# What makes a nanobody better against the Brochothrix KTSC domain? A walk through one design series

The target is a KTSC domain-containing protein from Brochothrix, and the binder is a nanobody. The chemical problem is a mixed surface. Target residues P38, Y40, I41, V57 and F63 offer nonpolar or aromatic surface, but polar neighbors such as Q18, Q21, N36, S39, N61 and S62 sit right among them. A binder has to cover the greasy parts while giving the polar groups hydrogen-bonding partners. Below, each design changes one or two binder residues in the current lead, and the question is always whether the new side chains suit the patch they face.

Nothing here was tested at the bench: the structures are computed, and each effect is a call from a structure prediction model's score for the interface.

Residues are numbered straight along each chain, not by an antibody scheme.

Target: MNMHPVVSETISSIGYNQTKQELHVKLAATTYAYLNVPSYIFQGLMSAASKGEYYNVYIENSFEFRSVVEA

Starting nanobody: QVQLQESGGGLVQAGGSLRLSCAASGGISSILYVAWFRQAPGKAREFAAGIIISNGRTDYEDSVKGRFTISRDNAKNTMYLQMNSLKPEDTAVYYCAALARVSDSDGYTPKLKYYWGKGTQVTVSS

Computed backbone of the complex, before any changes:
């Protein structure tokens, strides 16, 4: 999955897999993989003025997730 | 509280068509997004098609694009998946899913939650 750097105080990069609807969000050293995330939620995150606030409101507590160990 | 009931699955020959239905009840005004997922034997459940309720925009997994059409009838609170040009690799259990806003009785900020149907079997013979 390609991770794209973003401008945010809390999020360093974001990636999305449309086939699995899996959203990866990197916070500090940890990447979280959120499951079954609709494409429009990902698009909203990418276009948000504050990606950190969008993530906290719409993603963090709404979708099941796992931690991803990245190099 | 959202309840989903799928129907329309069955056995069909390759090249054939089926139309799946997903009837929604309970908390319908809170639904933001409805989708079909499918799970083939021995594989993970995968996204097939989805529709945003507010604007009707659709999204499709590449392998079904051009063959499957998701639609809805707001008056009947029913979503449909028209499946044309079916192939044996389309054989799977198809699940209807709804993403809805929920509110906790304890006053927590609203969050989103998926509700899932029980699934309907689609079998495409060669």
């Amino acid at each position: 999955m390609n991770m794209h750097p973003v401008v945010s105080e809390t999020i360093s990069s974001i990636g999305y897999n449309q086939t699995k609807q899996e959203l990866h969000v990197k916070l500090a050293a940890t990447t979280y993989a959120y499951l079954n995330v609709p494409s429009y939620i990902f698009q909203g995150l990418m276009s948000a003025a504050s990606k950190g606030e969008y993530y906290n409101v719409y993603i963090e507590n709404s979708f099941e997730f796992r931690s991803v160990v990245e190099a | 509280q959202v309840q989903l009931q799928e129907s329309g699955g069955g056995l069909v020959q390759a090249g054939g068509s089926l139309r799946l239905s997903c009837a929604a009840s309970g908390g319908i005004s809170s639904i933001l997004y409805v989708a079909w997922f499918r799970q083939a034997p021995g594989k993970a459940r995968e996204f097939a098609a989805g529709i945003i309720i507010s604007n009707g925009r659709t999204d499709y997994e590449d392998s079904v694009k051009g063959r499957f059409t998701i639609s809805r009838d707001n008056a009947k609170n029913t979503m449909y998946l028209q499946m044309n040009s079916l192939k044996p690799e389309d054989t799977a259990v198809y699940y209807c899913a709804a993403l809805a806003r929920v509110s906790d009785s304890d006053g927590y900020t609203p969050k989103l939650k998926y509700y899932w149907g029980k699934g309907t079997q689609v079998t495409v013979s060669s």

In the starting model, CDR1 residue Y33 hydrogen-bonds to target Q21 and packs against P38 and Y40. CDR2 supplies I52, against Y40, and D59, hydrogen-bonded to Q18. From CDR3, L99 covers P38 and F63, L112 meets S62 and F63, and Y114 reaches N36 and F63.

## 1. I52W + L99Q

Versus the current lead, here the starting nanobody, the I52W + L99Q variant is probably a much weaker binder. I52 (CDR2) rests on target Y40, and L99 (CDR3) covers P38 and F63. With both replaced, the model no longer places the interface with confidence, so there are no new contacts to read. Glutamine's polar side chain is plausibly a poor match for the nonpolar surface under L99, but the pair can't be separated. The lead is unchanged.

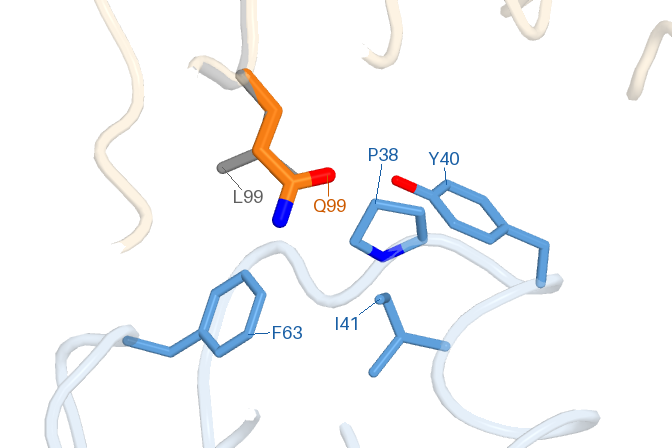
Close-up of L99Q laid onto the earlier design's pose, with the old side chain gray, the new one orange and target residues P38, Y40, I41 and F63 blue. In every panel, a dashed line is a polar contact in that particular model; the text goes by what most predictions agree on, which may be fewer bonds.

## 2. L99Y + K111T

If the binder is given L99Y + K111T, it will likely bind the target much worse. L99 is the CDR3 leucine on P38 and F63; K111, further along the same loop, only grazes N61 and S62. Again the predicted interface loses its definition. Tyrosine is bulkier than leucine and brings a hydroxyl, which may not suit this spot, though the loss of lysine is mixed into the result. The starting nanobody remains the current lead.

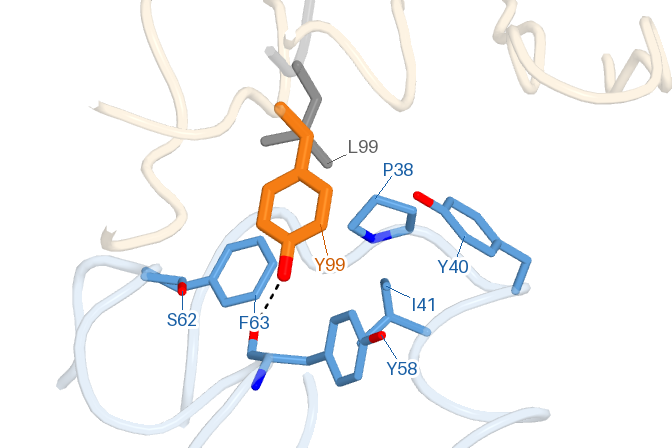
Close-up of L99Y with target residues P38, Y40, I41, Y58, S62 and F63.

## 3. T109I + K111R

Scored T109I + K111R. Verdict: a predicted gain. Both replacements are in CDR3. Position 109 has no steady target contact before or after, so the model shows no direct role for the isoleucine. At 111, lysine's glancing touch on N61 and S62 becomes arginine packed against N61. Arginine keeps the positive charge and has a broader polar end, which may help it settle on a polar neighbor. The two arrive together, so neither gets sole credit. This design becomes the current lead.

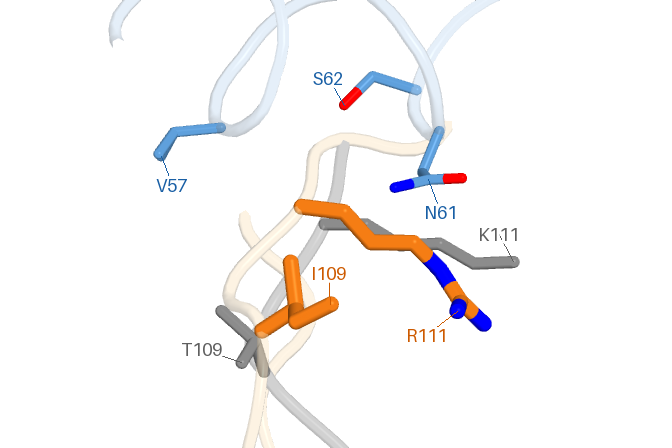
Close-up of K111R and T109I with target residues V57, N61 and S62.

## 4. L32V + D59N

With L32V + D59N, the predicted affinity of the binder for the target stays about where it was. V32 (CDR1) grazes Y40 just as L32 does. At 59 (CDR2), the aspartate's hydrogen bond to Q18 disappears, and the neutral asparagine only brushes Q21 and S39. Y33 also loses its hydrogen bond to Q21. Those losses would suggest a weaker design, and the contacts don't explain why the score holds. The lead from design 3 stays in place.

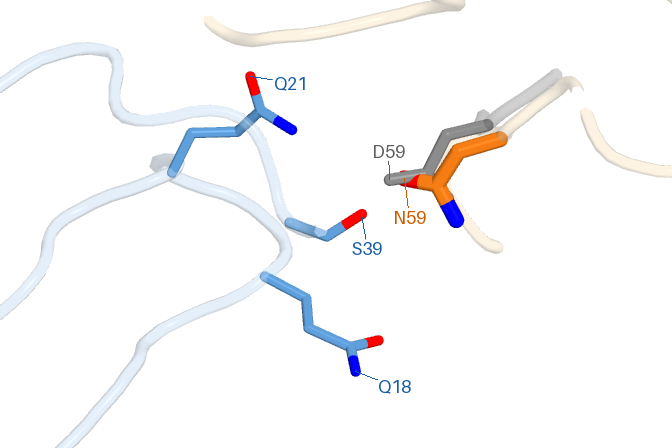
Close-up of D59N with target residues Q18, Q21 and S39.

## 5. Y114N

With Y114N, the overall complex seems more loosely bound in the model. Y114 (CDR3) hydrogen-bonds to the backbone of N36 and packs on N36 and F63. Asparagine keeps the hydrogen bond but loses the packing. The framework makes up some contact elsewhere: F37 reaches Q21, E46 reaches T19 and F47 reaches Q18. That doesn't rescue the score. The likely reason is the missing aromatic ring, which the small, polar asparagine can't replace against F63. Y114 stays, and so does the lead.

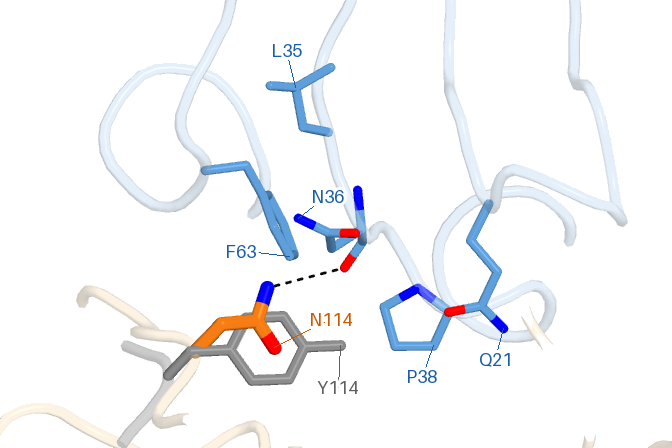
Close-up of Y114N with target residues Q21, L35, N36, P38 and F63.

## 6. L32E

Should the binder carry L32E, its affinity for the target will rise, according to the prediction. L32 (CDR1) merely grazes Y40, whereas E32 hydrogen-bonds to it. D59 also gains a hydrogen bond to S39, while R111 gives up its packing on N61 and L112 its packing on S62. A plausible reading is that a polar, charged side chain makes better use of Y40's hydroxyl than leucine can. E32 is carried forward in the new current lead.

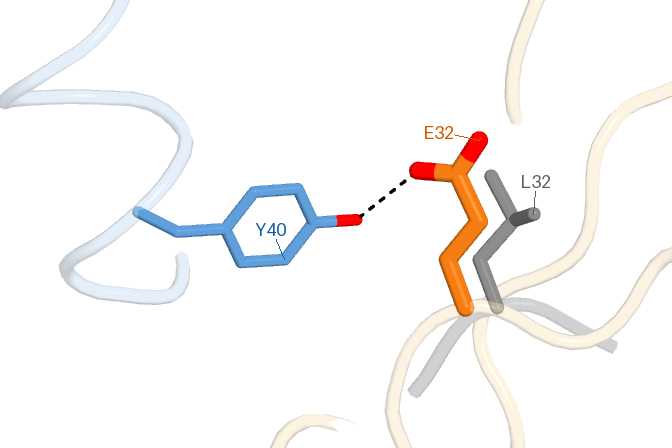
Close-up of L32E with target residue Y40.

## 7. L99I

Versus the current lead, the L99I variant is probably the weaker binder. This is a gentle replacement: isoleucine is as nonpolar as leucine and still packs on P38 and F63. The visible difference is elsewhere, where Y33 loses its hydrogen bond to Q21. Since the direct contacts are the same, the side chain's different branching may be what disturbs the fit, but that is only an inference. L99 is retained and the lead doesn't move.

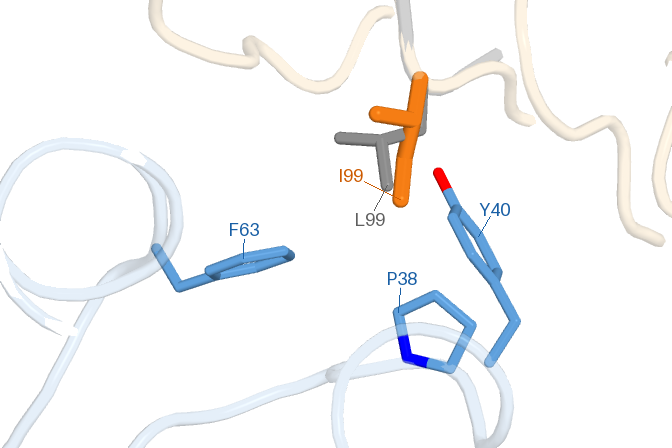
Close-up of L99I with target residues P38, Y40 and F63.

## 8. Y33N + I52M

If the binder is given Y33N + I52M, it will likely bind the target far worse. Y33 (CDR1) does two jobs, hydrogen-bonding to Q21 and packing on P38 and Y40, while I52 (CDR2) sits beside it on Y40. The model can't settle on an interface for the double variant. Asparagine is polar but has no aromatic ring to cover P38 and Y40, a likely part of the problem. I52M may contribute too. The current lead is still the one with E32.

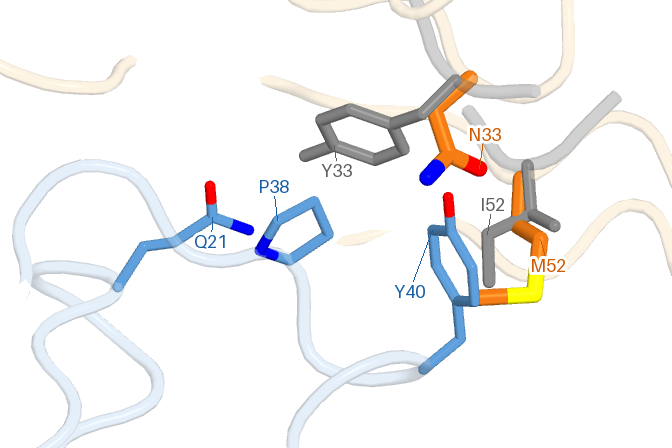
Close-up of Y33N and I52M laid onto the earlier design's pose, with target residues Q21, P38 and Y40.

## 9. P110R + L112I

Scored P110R + L112I. Verdict: neutral, as predicted effects go. Both positions are in CDR3. P110 packs on N61, while R110 only grazes V57. L112 packs on I41, and I112 touches I41, Y58 and F63; the backbone hydrogen bond from 112 to S62 survives. L99 also picks up Y40, and R111 returns to N61. The extra contacts bring no clear benefit, perhaps because the nonpolar character at 112 hasn't changed. Neither replacement is kept.

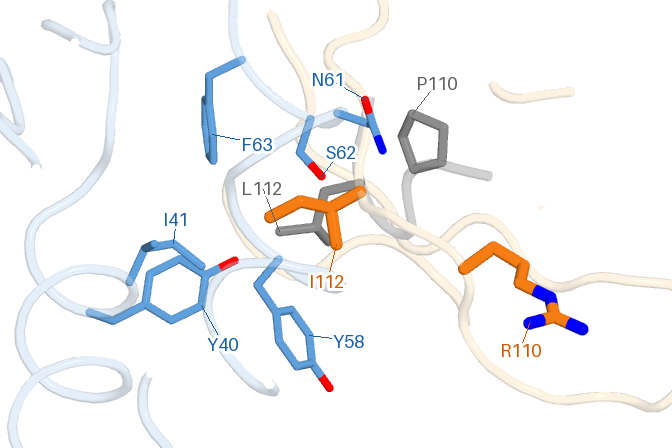
Close-up of L112I and P110R with target residues Y40, I41, Y58, N61, S62 and F63.

## 10. R111S + Y114Q

With R111S + Y114Q, the predicted affinity of the binder for the target falls sharply. In the lead, R111 packs on V57 and Y58, while Y114 holds the N36 backbone and covers N36 and F63. Neither new residue ends up in a reliably placed interface. Glutamine, like the asparagine of design 5, has no aromatic ring for F63, and serine is far shorter than arginine. Either loss could matter, and this design can't divide the blame. The lead stands.

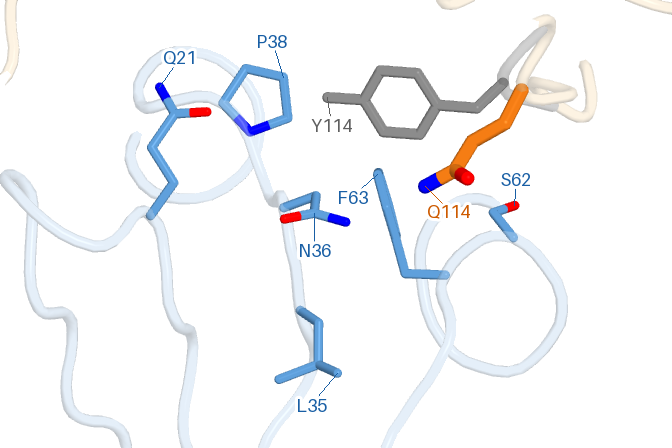
Close-up of Y114Q laid onto the earlier design's pose, with target residues Q21, L35, N36, P38, S62 and F63.

## 11. Y33F

With Y33F, the overall complex seems much more loosely bound in the prediction. This is the cleanest question one can ask of Y33, because phenylalanine keeps the aromatic ring and removes only the hydroxyl. That hydroxyl makes the hydrogen bond to Q21, and without it the model loses confidence in the whole interface. The inference is that a ring alone isn't enough here; the polar group counts as well. Y33 remains in the current lead.

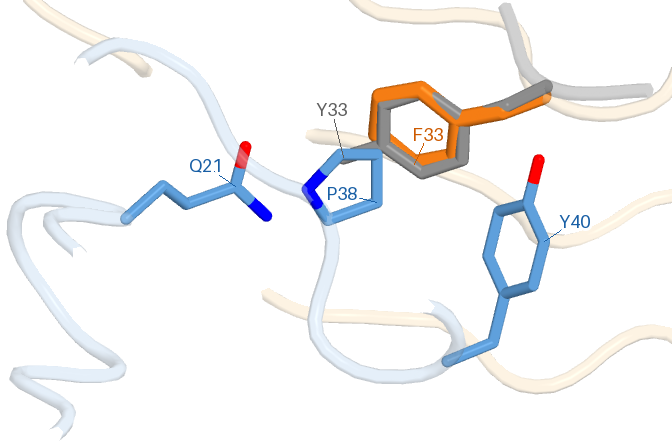
Close-up of Y33F laid onto the earlier design's pose, with target residues Q21, P38 and Y40.

## 12. S54K + D59E

Should the binder carry S54K + D59E, its affinity for the target will rise, by the model's estimate. Both are in CDR2. K54 makes no steady target contact, and neither did S54. D59 hydrogen-bonds to Q18 and S39; E59 gives up Q18 but hydrogen-bonds to Q21, to S39 and to the S39 backbone. Glutamate keeps the negative charge on a longer side chain, which may explain the new reach. K54 could still help in some way the contacts don't show. Both carry forward in the new current lead.

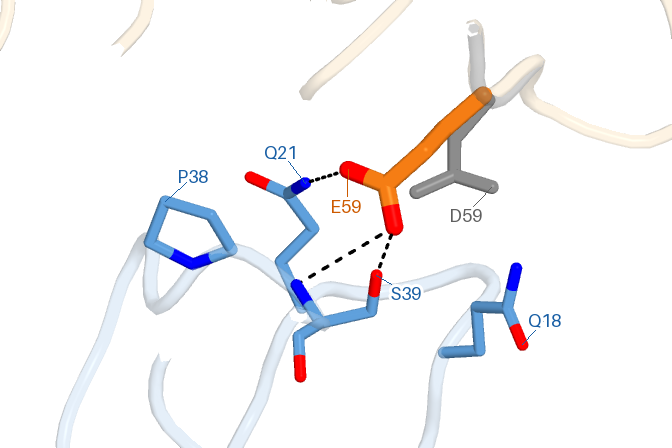
Close-up of D59E with target residues Q18, Q21, P38 and S39.

## 13. Y33R + L99F

Versus the current lead, the Y33R + L99F variant is probably a far weaker binder. It changes two neighbors on P38 at once: Y33, which also holds Q21 and Y40, and L99, which also covers F63. No dependable interface emerges. Arginine can hydrogen-bond but has no aromatic ring, and it adds a positive charge, a doubtful exchange for tyrosine. Phenylalanine at 99 stays nonpolar but is bulkier than leucine. Their separate effects are unknown, and the lead is unchanged.

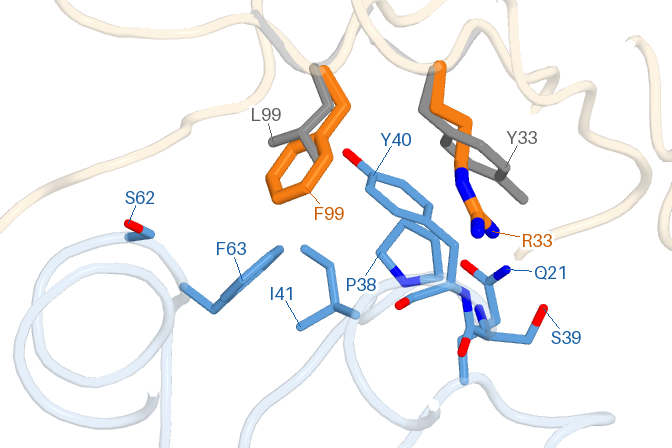
Close-up of Y33R and L99F laid onto the earlier design's pose, with target residues Q21, P38, S39, Y40, I41, S62 and F63.

## 14. L99T

If the binder is given L99T, it will likely bind the target much worse. Nothing else changes, so this result belongs to position 99 alone. Leucine's packing on P38 and F63 gives way to a model with no trustworthy interface. Threonine is smaller and more polar, so it probably covers that nonpolar surface poorly. L99 holds its place in the current lead.

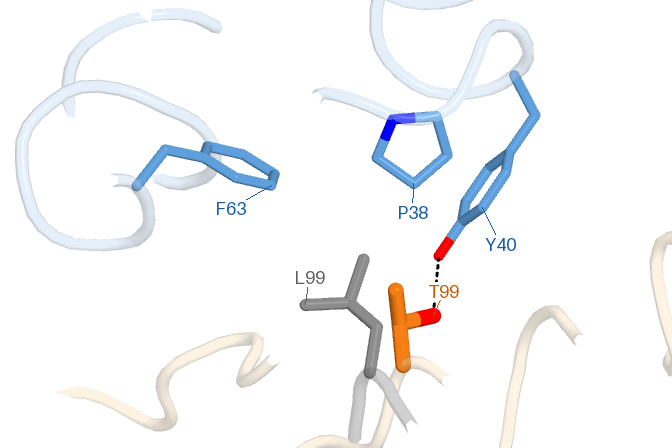
Close-up of L99T with target residues P38, Y40 and F63.

## 15. Y33M + I52N

Scored Y33M + I52N. Verdict: a large predicted loss. This time the interface can still be read. M33 packs on P38 and Y40 as the tyrosine did, but the hydrogen bond to Q21 is gone. N52 only skims Y40, where I52 packed. Methionine can't replace the tyrosine's hydroxyl, and asparagine is a polar stand-in for a greasy side chain, so both replacements plausibly hurt. The lead from design 12 continues.

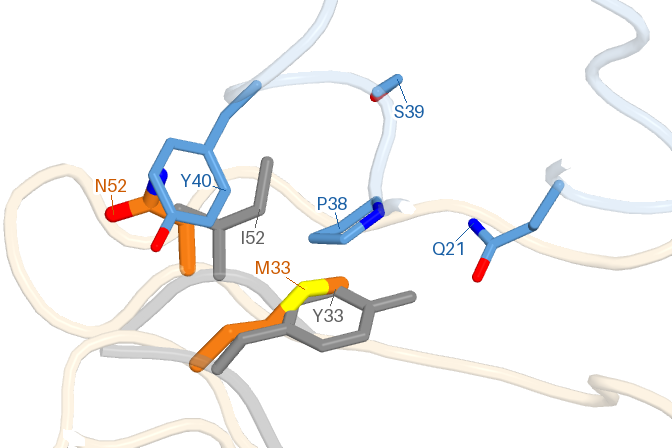
Close-up of Y33M and I52N with target residues Q21, P38, S39 and Y40.

## 16. I52V + P110T

With I52V + P110T, the predicted affinity of the binder for the target rises. V52 (CDR2) still packs on Y40, so the slightly smaller side chain preserves the nonpolar contact. In CDR3, P110 grazes V57 and Y58, and T110 grazes N56 and V57. Elsewhere, framework residue D62 gains a hydrogen bond to T19, and L112 adds packing on Y58. Those gains may underlie the improvement, but which replacement brings them is unclear. Both are adopted.

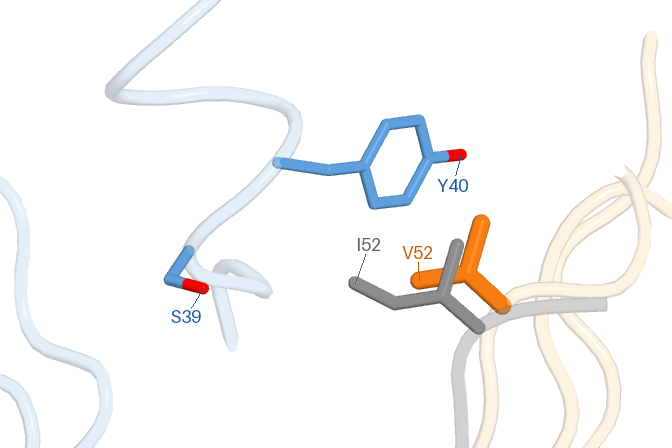
Close-up of I52V with target residues S39 and Y40.

## The final design

The overall best is design 16, which carries L32E, I52V, S54K, D59E, T109I, P110T and K111R. It is predicted to be far better than the starting nanobody, with a confidently modelled interface.

Final nanobody: QVQLQESGGGLVQAGGSLRLSCAASGGISSIEYVAWFRQAPGKAREFAAGIVIKNGRTEYEDSVKGRFTISRDNAKNTMYLQMNSLKPEDTAVYYCAALARVSDSDGYITRLKYYWGKGTQVTVSS

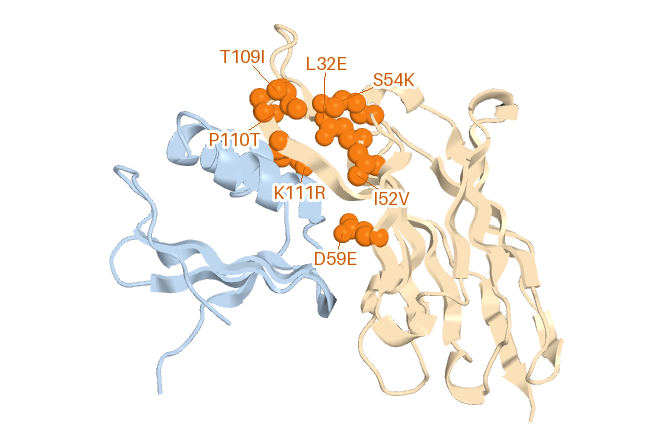
The whole final complex, with the target pale blue, the binder pale orange and the side chains that differ from the start shown as orange spheres.

## What this target wants from a binder

The predictions favor a tyrosine at 33, where the ring covers P38 and Y40 and the hydroxyl reaches Q21. Y33F isolates the value of the hydroxyl; the other replacements there came with partners. Position 99 favors leucine over P38 and F63. Isoleucine alone is worse and threonine alone far worse, while the polar or bulkier options failed in pairs.

Position 114 favors tyrosine for N36 and F63, since asparagine keeps the hydrogen bond and still loses ground. Position 52 suits a modest nonpolar side chain, isoleucine or valine, against Y40. At 112, leucine and isoleucine look interchangeable, although that comparison also included P110R.

Around the rim, polar groups do well. Glutamate at 32 is favored on its own for Y40. Glutamate at 59 looks good for Q21 and S39, but it came with S54K, and asparagine there was neutral alongside L32V. Arginine at 111 is a reasonable choice near N61, with its credit shared with T109I.

What the predictions advise against is removing the hydroxyl at 33, the leucine at 99 or the aromatic ring at 114. A good next binder would keep those three fixed and explore the rim one replacement at a time.